# Editing a nanobody against an Hpt domain-containing protein

The target was an Hpt domain-containing protein from Maridesulfovibrio sp.

Target sequence: MPVFSRIKVTVEPEIYELVPVFMESLSSELAIMANCAEDRDYELMREMLHSSKGAALTFGFTVYAAELEVLHQHTLDRAEDEIRIVLIKLRKLLDNCVFIPAS

Starting nanobody, numbered sequentially along the chain: QVQLQESGGGSVQAGGSLRLSCVASGSISSIYRMDWYRQAPGKQRELVAGIYSDGFIFYGDFVKGRFTISRDNAKNTVYLQMDSLKPEDTAVYYCAANVIGGDGTAEEYWGHGTQVTVSS

Predicted structure:
């Protein structure tokens, strides 16, 4: 049988009920960043990166925050191919995570 | 601070298999992701597969189930099993490791690459 791997993310219990809203926000911001990559709008890209990274750290999604930092570095370098690759990784992370409240 | 060494490349006939290895050494506890990339002459570098420190795995779209990434933590080694190889898989395959540095910056380390050649 195939086993589907998930990224388990531990989140503070006080904000666990906000996870669906948080996830919707990250997905929306990722779509904006994908459009920014196509339009070469690196100023808006950096704004979305900052917003998404702050939210990811608040909810304990540290691997997503780390990938946003990699994307930030490639945006500074205007490295278009590398930007596209990281955007793919970010989408895969969002599609394959599960949030678990801390005890 | 992270050193990566690939091995296992070589020449095979179409339809054949190869297993690539990447051994990591140095400050390896700070690695959050290890990847395989490939690059053929005159082409863009392509993401083949990646594995996060917590076990999440992803593949590039062209893989279509032909390649499998795995990890042996006791040996600090990441593998790429490559099955049903095609001539278009001919490339240099690179291992990469991604870390968050002590100053909060992202750093990427690369191996030297291993050649894979697939004959029709």
């Amino acid at each position: 049988m195939p086993v589907f791997s998930r990224i388990k993310v531990t989140v503070e219990p006080e904000i666990y009920e906000l996870v669906p809203v948080f996830m919707e926000s990250l997905s929306s911001e990722l779509a904006i960043m994908a459009n920014c990559a196509e339009d070469r709008d690196y100023e808006l890209m950096r704004e979305m990166l900052h917003s998404s990274k702050g939210a990811a750290l608040t909810f304990g999604f540290t691997v997503y925050a780390a990938e946003l930092e990699v994307l930030h570095q490639h945006t500074l370098d205007r490295a278009e191919d590398e930007i596209r690759i990281v955007l793919i990784k970010l989408r895969k992370l969002l599609d394959n995570c599960v949030f678990i409240p801390a005890s | 601070q992270v050193q990566l060494q690939e091995s296992g490349g070589g020449s095979v006939q179409a339809g054949g298999s190869l297993r690539l290895s990447c051994v990591a050494s140095g400050s390896i506890s700070s690695i959050y992701r290890m990847d395989w990339y490939r690059q053929a002459p005159g082409k863009q570098r392509e993401l083949v597969a990646g594995i996060y420190s917590d076990g999440f795995i992803f593949y590039g779209d062209f893989v279509k189930g032909r390649f499998t990434i795995s990890r042996d933590n006791a040996k600090n080694t990441v593998y790429l099993q490559m099955d049903s190889l095609k001539p278009e898989d001919t490339a240099v395959y690179y291992c990469a490791a991604n870390v968050i540095g002590g100053d909060g910056t992202a750093e990427e380390y690369w191996g030297h690459g291993t050649q894979v050649t697939v004959s029709s």

Every structure and outcome here was predicted by computation, and none was measured in an assay.

## 1. Y52I + G104E

Y52I + G104E scored below the starting design. In CDR2, Tyr52 had rested against the target's Val63, Glu67 and Leu93 and hydrogen-bonded to Glu67, whereas Gly104 in CDR3 only grazed Glu69. The mutant could not be placed reliably. Losing the ring or bringing an acid near Glu69 could each have been responsible.

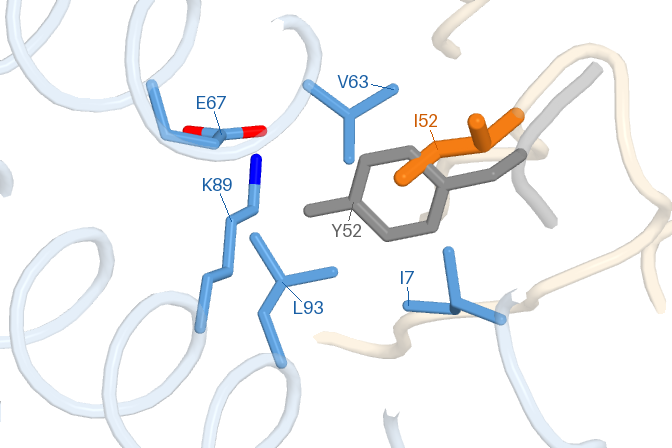
Y52I near the target's Val63, Glu67 and Leu93, with the old side chain gray, the new one orange and target residues blue. The close-ups each come from a single predicted structure, whose polar contacts are dashed; the text goes by what most predictions agree on, which may be fewer bonds.

## 2. Y32R

Y32R alone was expected to hurt binding. Tyr32 in CDR1 had lain across the target's helical Ala66 and Glu67, and with arginine no dependable binding mode emerged. Although arginine might have paired with the glutamate, this spot seemed to prefer a flat aromatic surface.

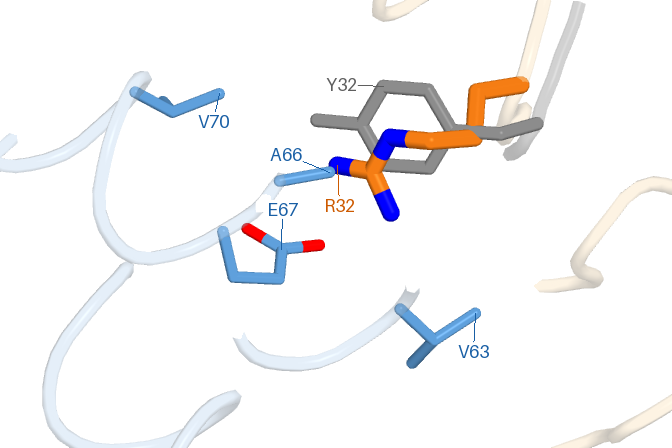
Y32R beside the target's Ala66 and Glu67.

## 3. Y32H + F56I

With Y32H + F56I, the mutant fell below the incumbent, still the starting design, and its placement was uncertain. Histidine offered a smaller ring to the target's Ala66 and Glu67, while isoleucine replaced a CDR2 ring that had touched Ile7, Leu93 and Asn96. Either substitution might have cost useful packing.

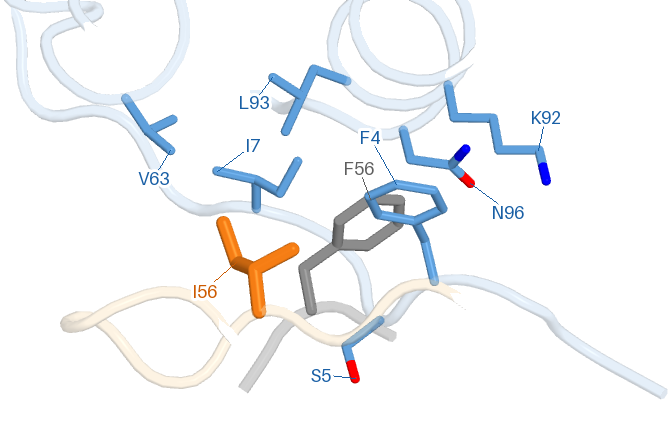
F56I among the target's Ile7, Leu93 and Asn96.

## 4. F56S

The single edit F56S scored below the incumbent, again without a trustworthy pose. Phe56 had spanned the target's strand residue Ile7 and helix residue Leu93. Serine was probably too small and polar to cover that hydrophobic patch.

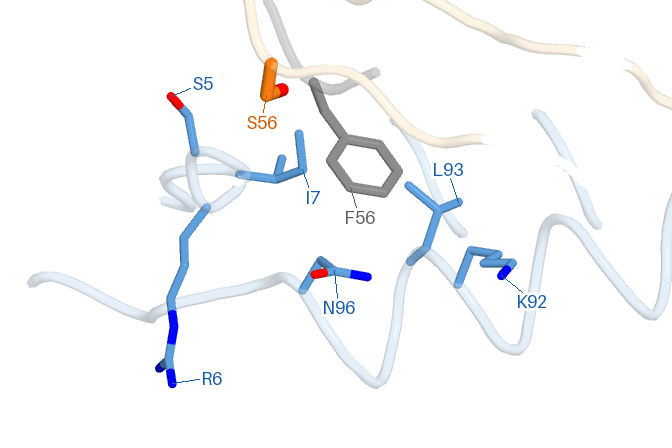
F56S facing the target's Ile7, Leu93 and Asn96.

## 5. R33D + D54E

R33D + D54E scored far above the starting design and became the incumbent. In CDR1, Arg33 had formed a salt bridge with the target's Glu67 while pressing against the like-charged Lys89. Aspartate reversed this, pairing with Lys89 and sitting close to Glu67. In CDR2, residue 54 traded glancing contacts with Ile7 and Lys8 for one with Val63.

Elsewhere, the binder's Arg45 met Ile85 and its Glu108 hydrogen-bonded to His74, though Tyr37 lost its bond to Lys89. Relieving repulsion at Lys89 was a plausible explanation, but the edits were not tested separately.

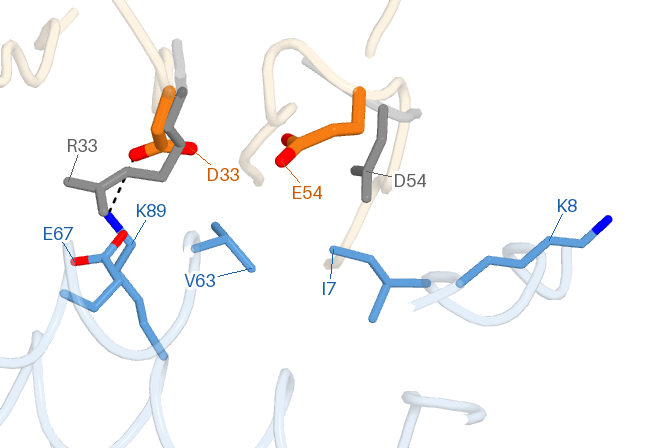
R33D + D54E with the target's Ile7, Lys8, Val63, Glu67 and Lys89.

## 6. Y52L + F58I

Together, Y52L + F58I were expected to hurt. Leu52 kept the target's Val63 and Leu93 but lost Glu67, hydrogen bond included. Ile58, also in CDR2, kept Lys92 but no longer reached Lys89. Aromatic faces lie well against the hydrocarbon stems of lysine and glutamate, and the branched replacements apparently covered less.

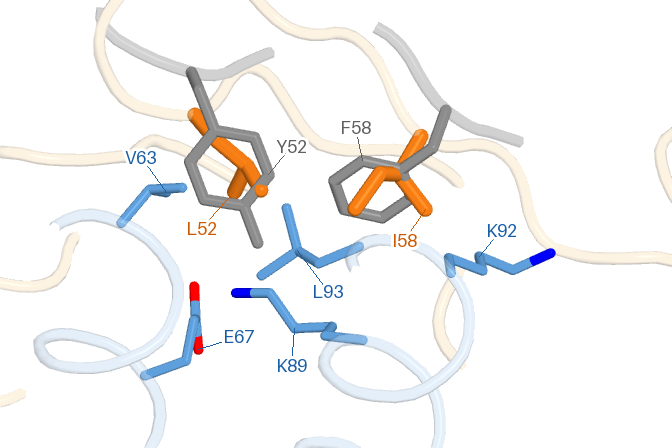
Y52L + F58I against the target's Val63, Glu67, Lys89, Lys92 and Leu93.

## 7. D33M + N98F

D33M + N98F landed far below the incumbent, with no credible pose. Methionine could not keep Asp33's salt bridge to the target's Lys89, and phenylalanine added bulk in CDR3 where Asn98 had only brushed Val70 and Lys89. Crowding was possible, but neither edit could be singled out.

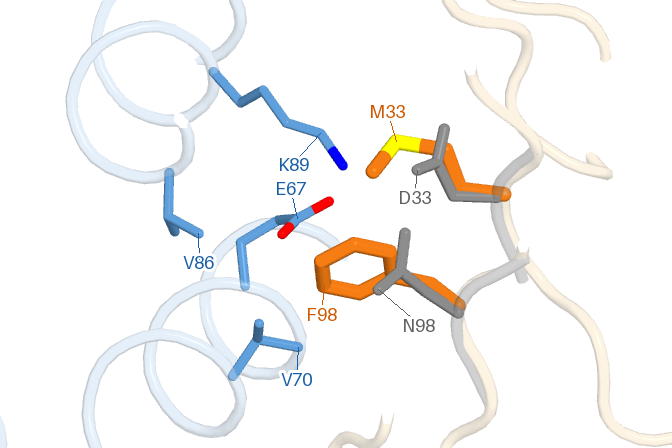
D33M + N98F laid onto the earlier design's pose, near the target's Glu67, Val70 and Lys89.

## 8. Y52F + F56W

The pair Y52F + F56W was expected to hurt badly. One edit removed the hydroxyl that had bonded to the target's Glu67, and the other enlarged the ring beside Ile7, Leu93 and Asn96. The modelled complex was too uncertain to interpret, but keeping both positions aromatic was evidently not enough.

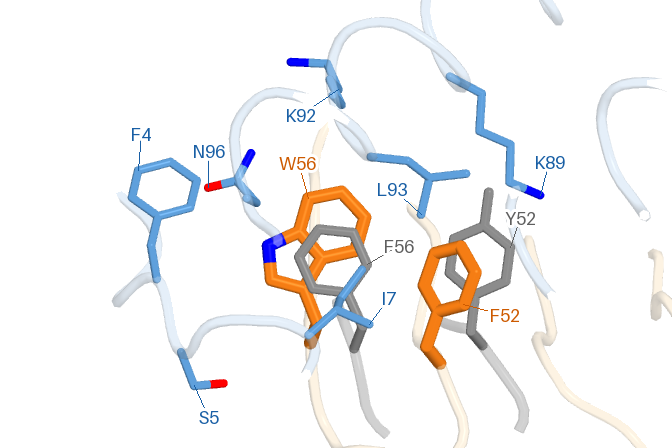
Y52F + F56W near the target's Ile7, Lys92, Leu93 and Asn96.

## 9. Y59F + E107Y

Y59F + E107Y scored level with the incumbent, which stayed. Residue 59 in CDR2 hydrogen-bonded to the target's Lys92 through its backbone, so the bond survived the swap. Phe59 also picked up Pro2, while the binder's Arg45 let go of Ile85. Residue 107 in CDR3 made no lasting target contact in either form.

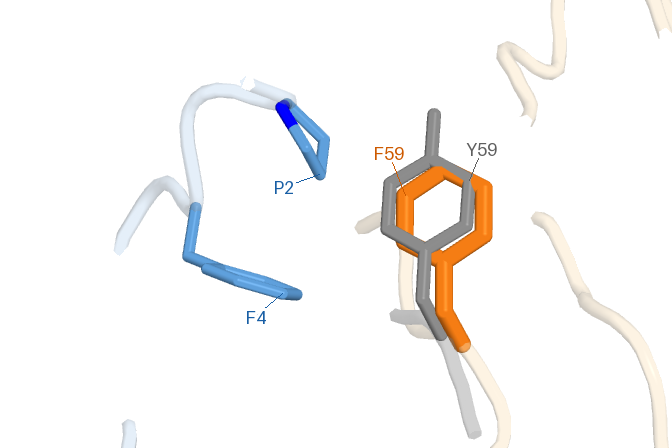
Y59F beside the target's Pro2 and Phe4.

## 10. D33S + G104N

D33S + G104N made no appreciable difference and was not kept. Ser33 only skimmed the target's Glu67 and Lys89, giving up both the repulsion and the salt bridge, which may have roughly cancelled. Asn104 sat loosely near Lys53 and Glu69. A negative charge at 33 thus looked dispensable.

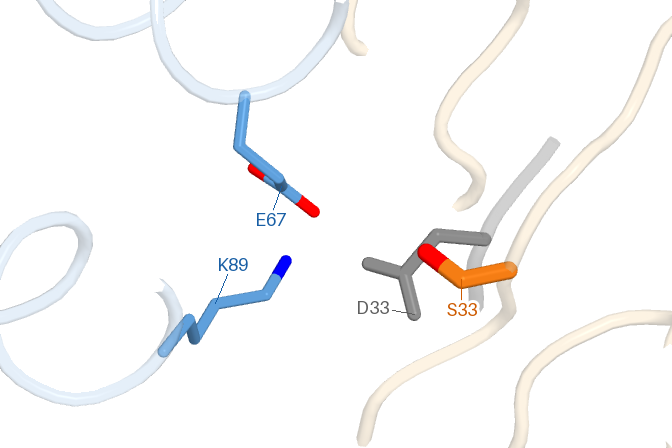
D33S between the target's Glu67 and Lys89.

## 11. Y52F + F58K

The mutant Y52F + F58K scored far below the incumbent. The pose shifted, carrying Phe52 away from the target's Val63 and Glu67 toward Ile7, Lys92 and Asn96, still touching Leu93. Lys58 retained Lys92 but lost Lys89, and a positive charge beside those lysines was probably unwelcome.

The binder's Tyr32 gained Val63 and a bond to Glu67, and its Asp35 paired with Lys92. However, Tyr32 left Ala66 and Phe56 left Leu93, so the new contacts came at the expense of established packing.

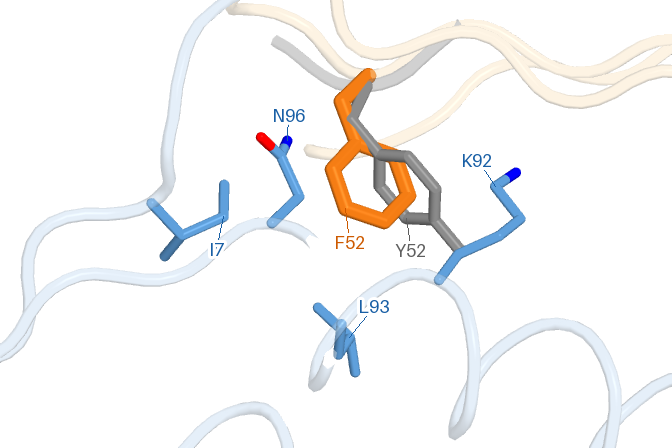
Y52F with the old binder laid onto the new pose, near the target's Ile7, Lys92, Leu93 and Asn96.

## 12. F56Y + I100M

F56Y + I100M was expected to help, and this mutant took over as incumbent. Tyr56 preserved the ring's contacts with the target's Ile7, Leu93 and Asn96, reached Ser5, and added hydrogen bonds to Asn96 and the Lys92 backbone. In CDR3, Ile100 had touched only Ala66, whereas the longer, flexible methionine stretched along the helix over Thr62, Val63 and Ala66. The binder's Ala106 also met Ala66. Both edits extended existing contacts, so either or both may have contributed.

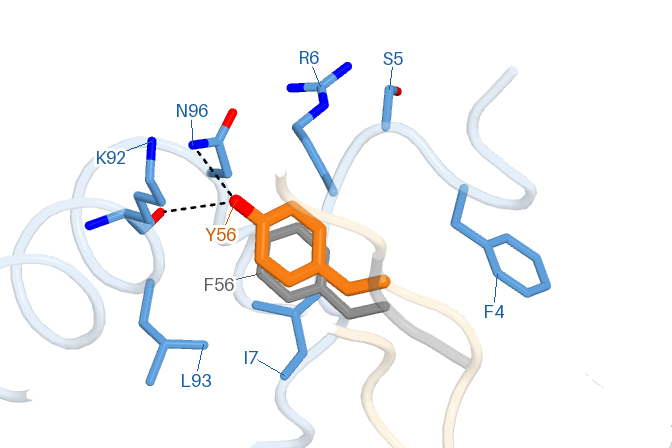
F56Y among the target's Ser5, Ile7, Lys92, Leu93 and Asn96.

## 13. A106N + E107Y

A106N + E107Y came in below the incumbent. Ala106 in CDR3 had nestled against the target's Ala66 and Glu69. Asn106 touched Glu69 and Val70, hydrogen-bonded to the Ala66 backbone and used its own backbone to bond with Gln73, while Tyr107 stayed clear of the target. The binder's Met100 lost Val63, suggesting that the new polar contacts disturbed the loop's fit.

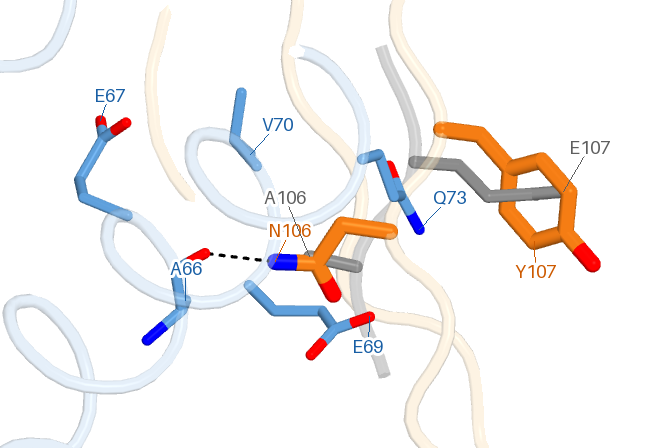
A106N + E107Y by the target's Ala66, Glu69, Val70 and Gln73.

## 14. M100R

M100R scored far below the incumbent and yielded no convincing complex. Met100 had covered the target's Thr62, Val63 and Ala66, a largely nonpolar surface. Arginine had the reach, but its charged tip would presumably have been costly to bury there.

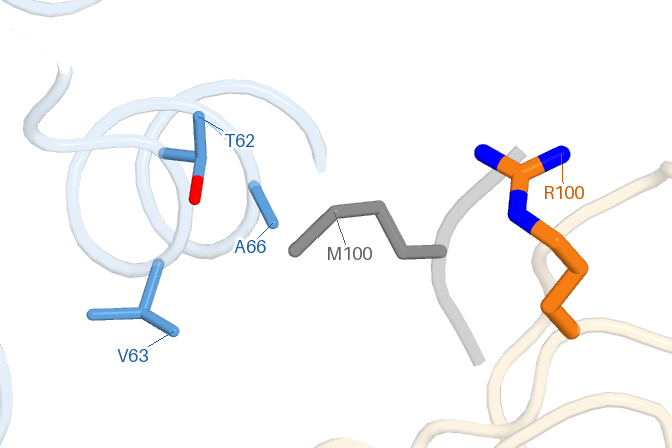
M100R laid onto the earlier design's pose, over the target's Thr62, Val63 and Ala66.

## 15. E107Y

On its own, E107Y scored about even with the incumbent and was dropped. Neither side chain engaged the target consistently, although the binder's Gln44 lost a hydrogen bond to Asp81. This neutrality pointed to A106N as the likely liability in mutant 13.

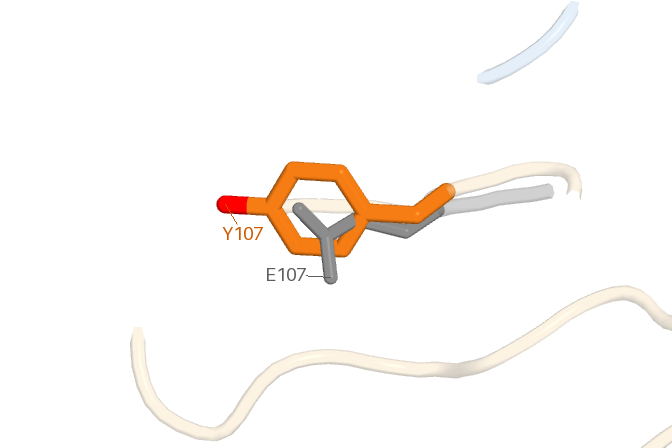
E107Y, with no target residue close enough to be drawn.

## 16. D33L

D33L scored above the incumbent and replaced it. Leucine gave up the salt bridge and simply leaned against the target's Lys89, removing the like-charge encounter with Glu67. The binder's Tyr37 and Leu47 regained their hydrogen bond and packing, respectively, with Lys89. Its Asn98 now bonded to Glu67, while Tyr52 ceased to.

Between opposite target charges, either charge at 33 had met a repulsive neighbor, and a neutral side chain able to pack apparently did better. Serine had offered little packing, and methionine had been tried only alongside N98F.

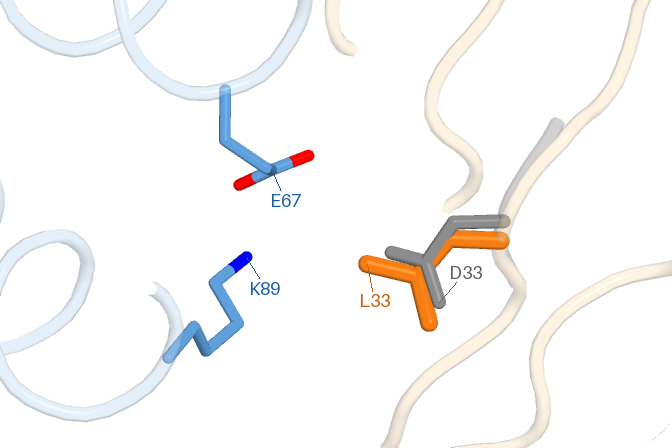
D33L between the target's Glu67 and Lys89.

## 17. G104S

G104S left the prediction essentially unchanged, and the incumbent stood. Both glycine and serine hydrogen-bonded to the target's Lys53 through their backbone, so the added side chain seemed to contribute little.

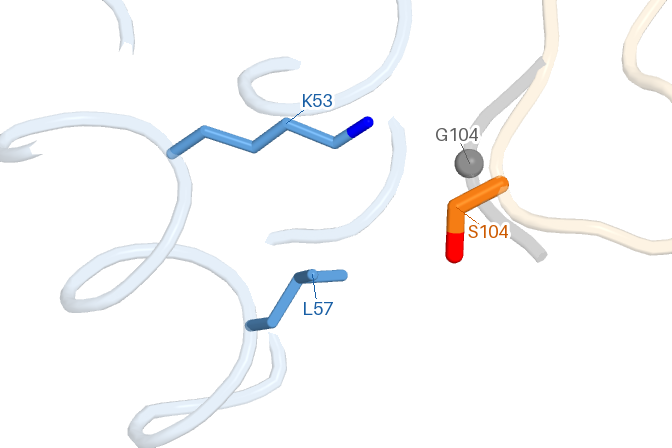
G104S near the target's Lys53 and Leu57.

## The final design

Mutant 16 was the best overall. It carried R33L + D54E + F56Y + I100M and scored far above the start, with a confidently predicted interface.

Final sequence: QVQLQESGGGSVQAGGSLRLSCVASGSISSIYLMDWYRQAPGKQRELVAGIYSEGYIFYGDFVKGRFTISRDNAKNTVYLQMDSLKPEDTAVYYCAANVMGGDGTAEEYWGHGTQVTVSS

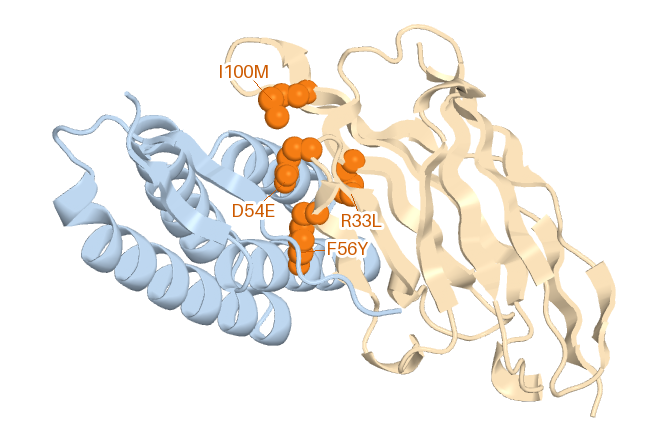
The final complex, with the target pale blue, the binder pale orange and side chains differing from the start as orange spheres.

## What this target wants

The predictions favored surrounding the target's Lys89 with complementary binder groups: leucine at 33, phenylalanine at 58 and Leu47 for packing, Asp35 for a salt bridge and Tyr37 for a hydrogen bond. Framework Gln44 and Arg45 extended the interface toward Asp81, Glu82, Arg84 and Ile85, though no framework position was varied.

The favored design also kept tyrosine at 32 over the target's Ala66 and Glu67, and at 52 and 56 around Leu93, where Tyr56 added hydrogen bonds. Its CDR3 offered a long nonpolar side chain at 100 to Thr62, Val63 and Ala66, with a small one at 106.

The predictions argued against arginine at 32 or 100, charge at 33, serine at 56 and probably asparagine at 106. Replacing Tyr52 or Phe58 always fared worse, though those edits were only tested in pairs. Positions 59 and 107, and small neutral substitutions at 104, offered little.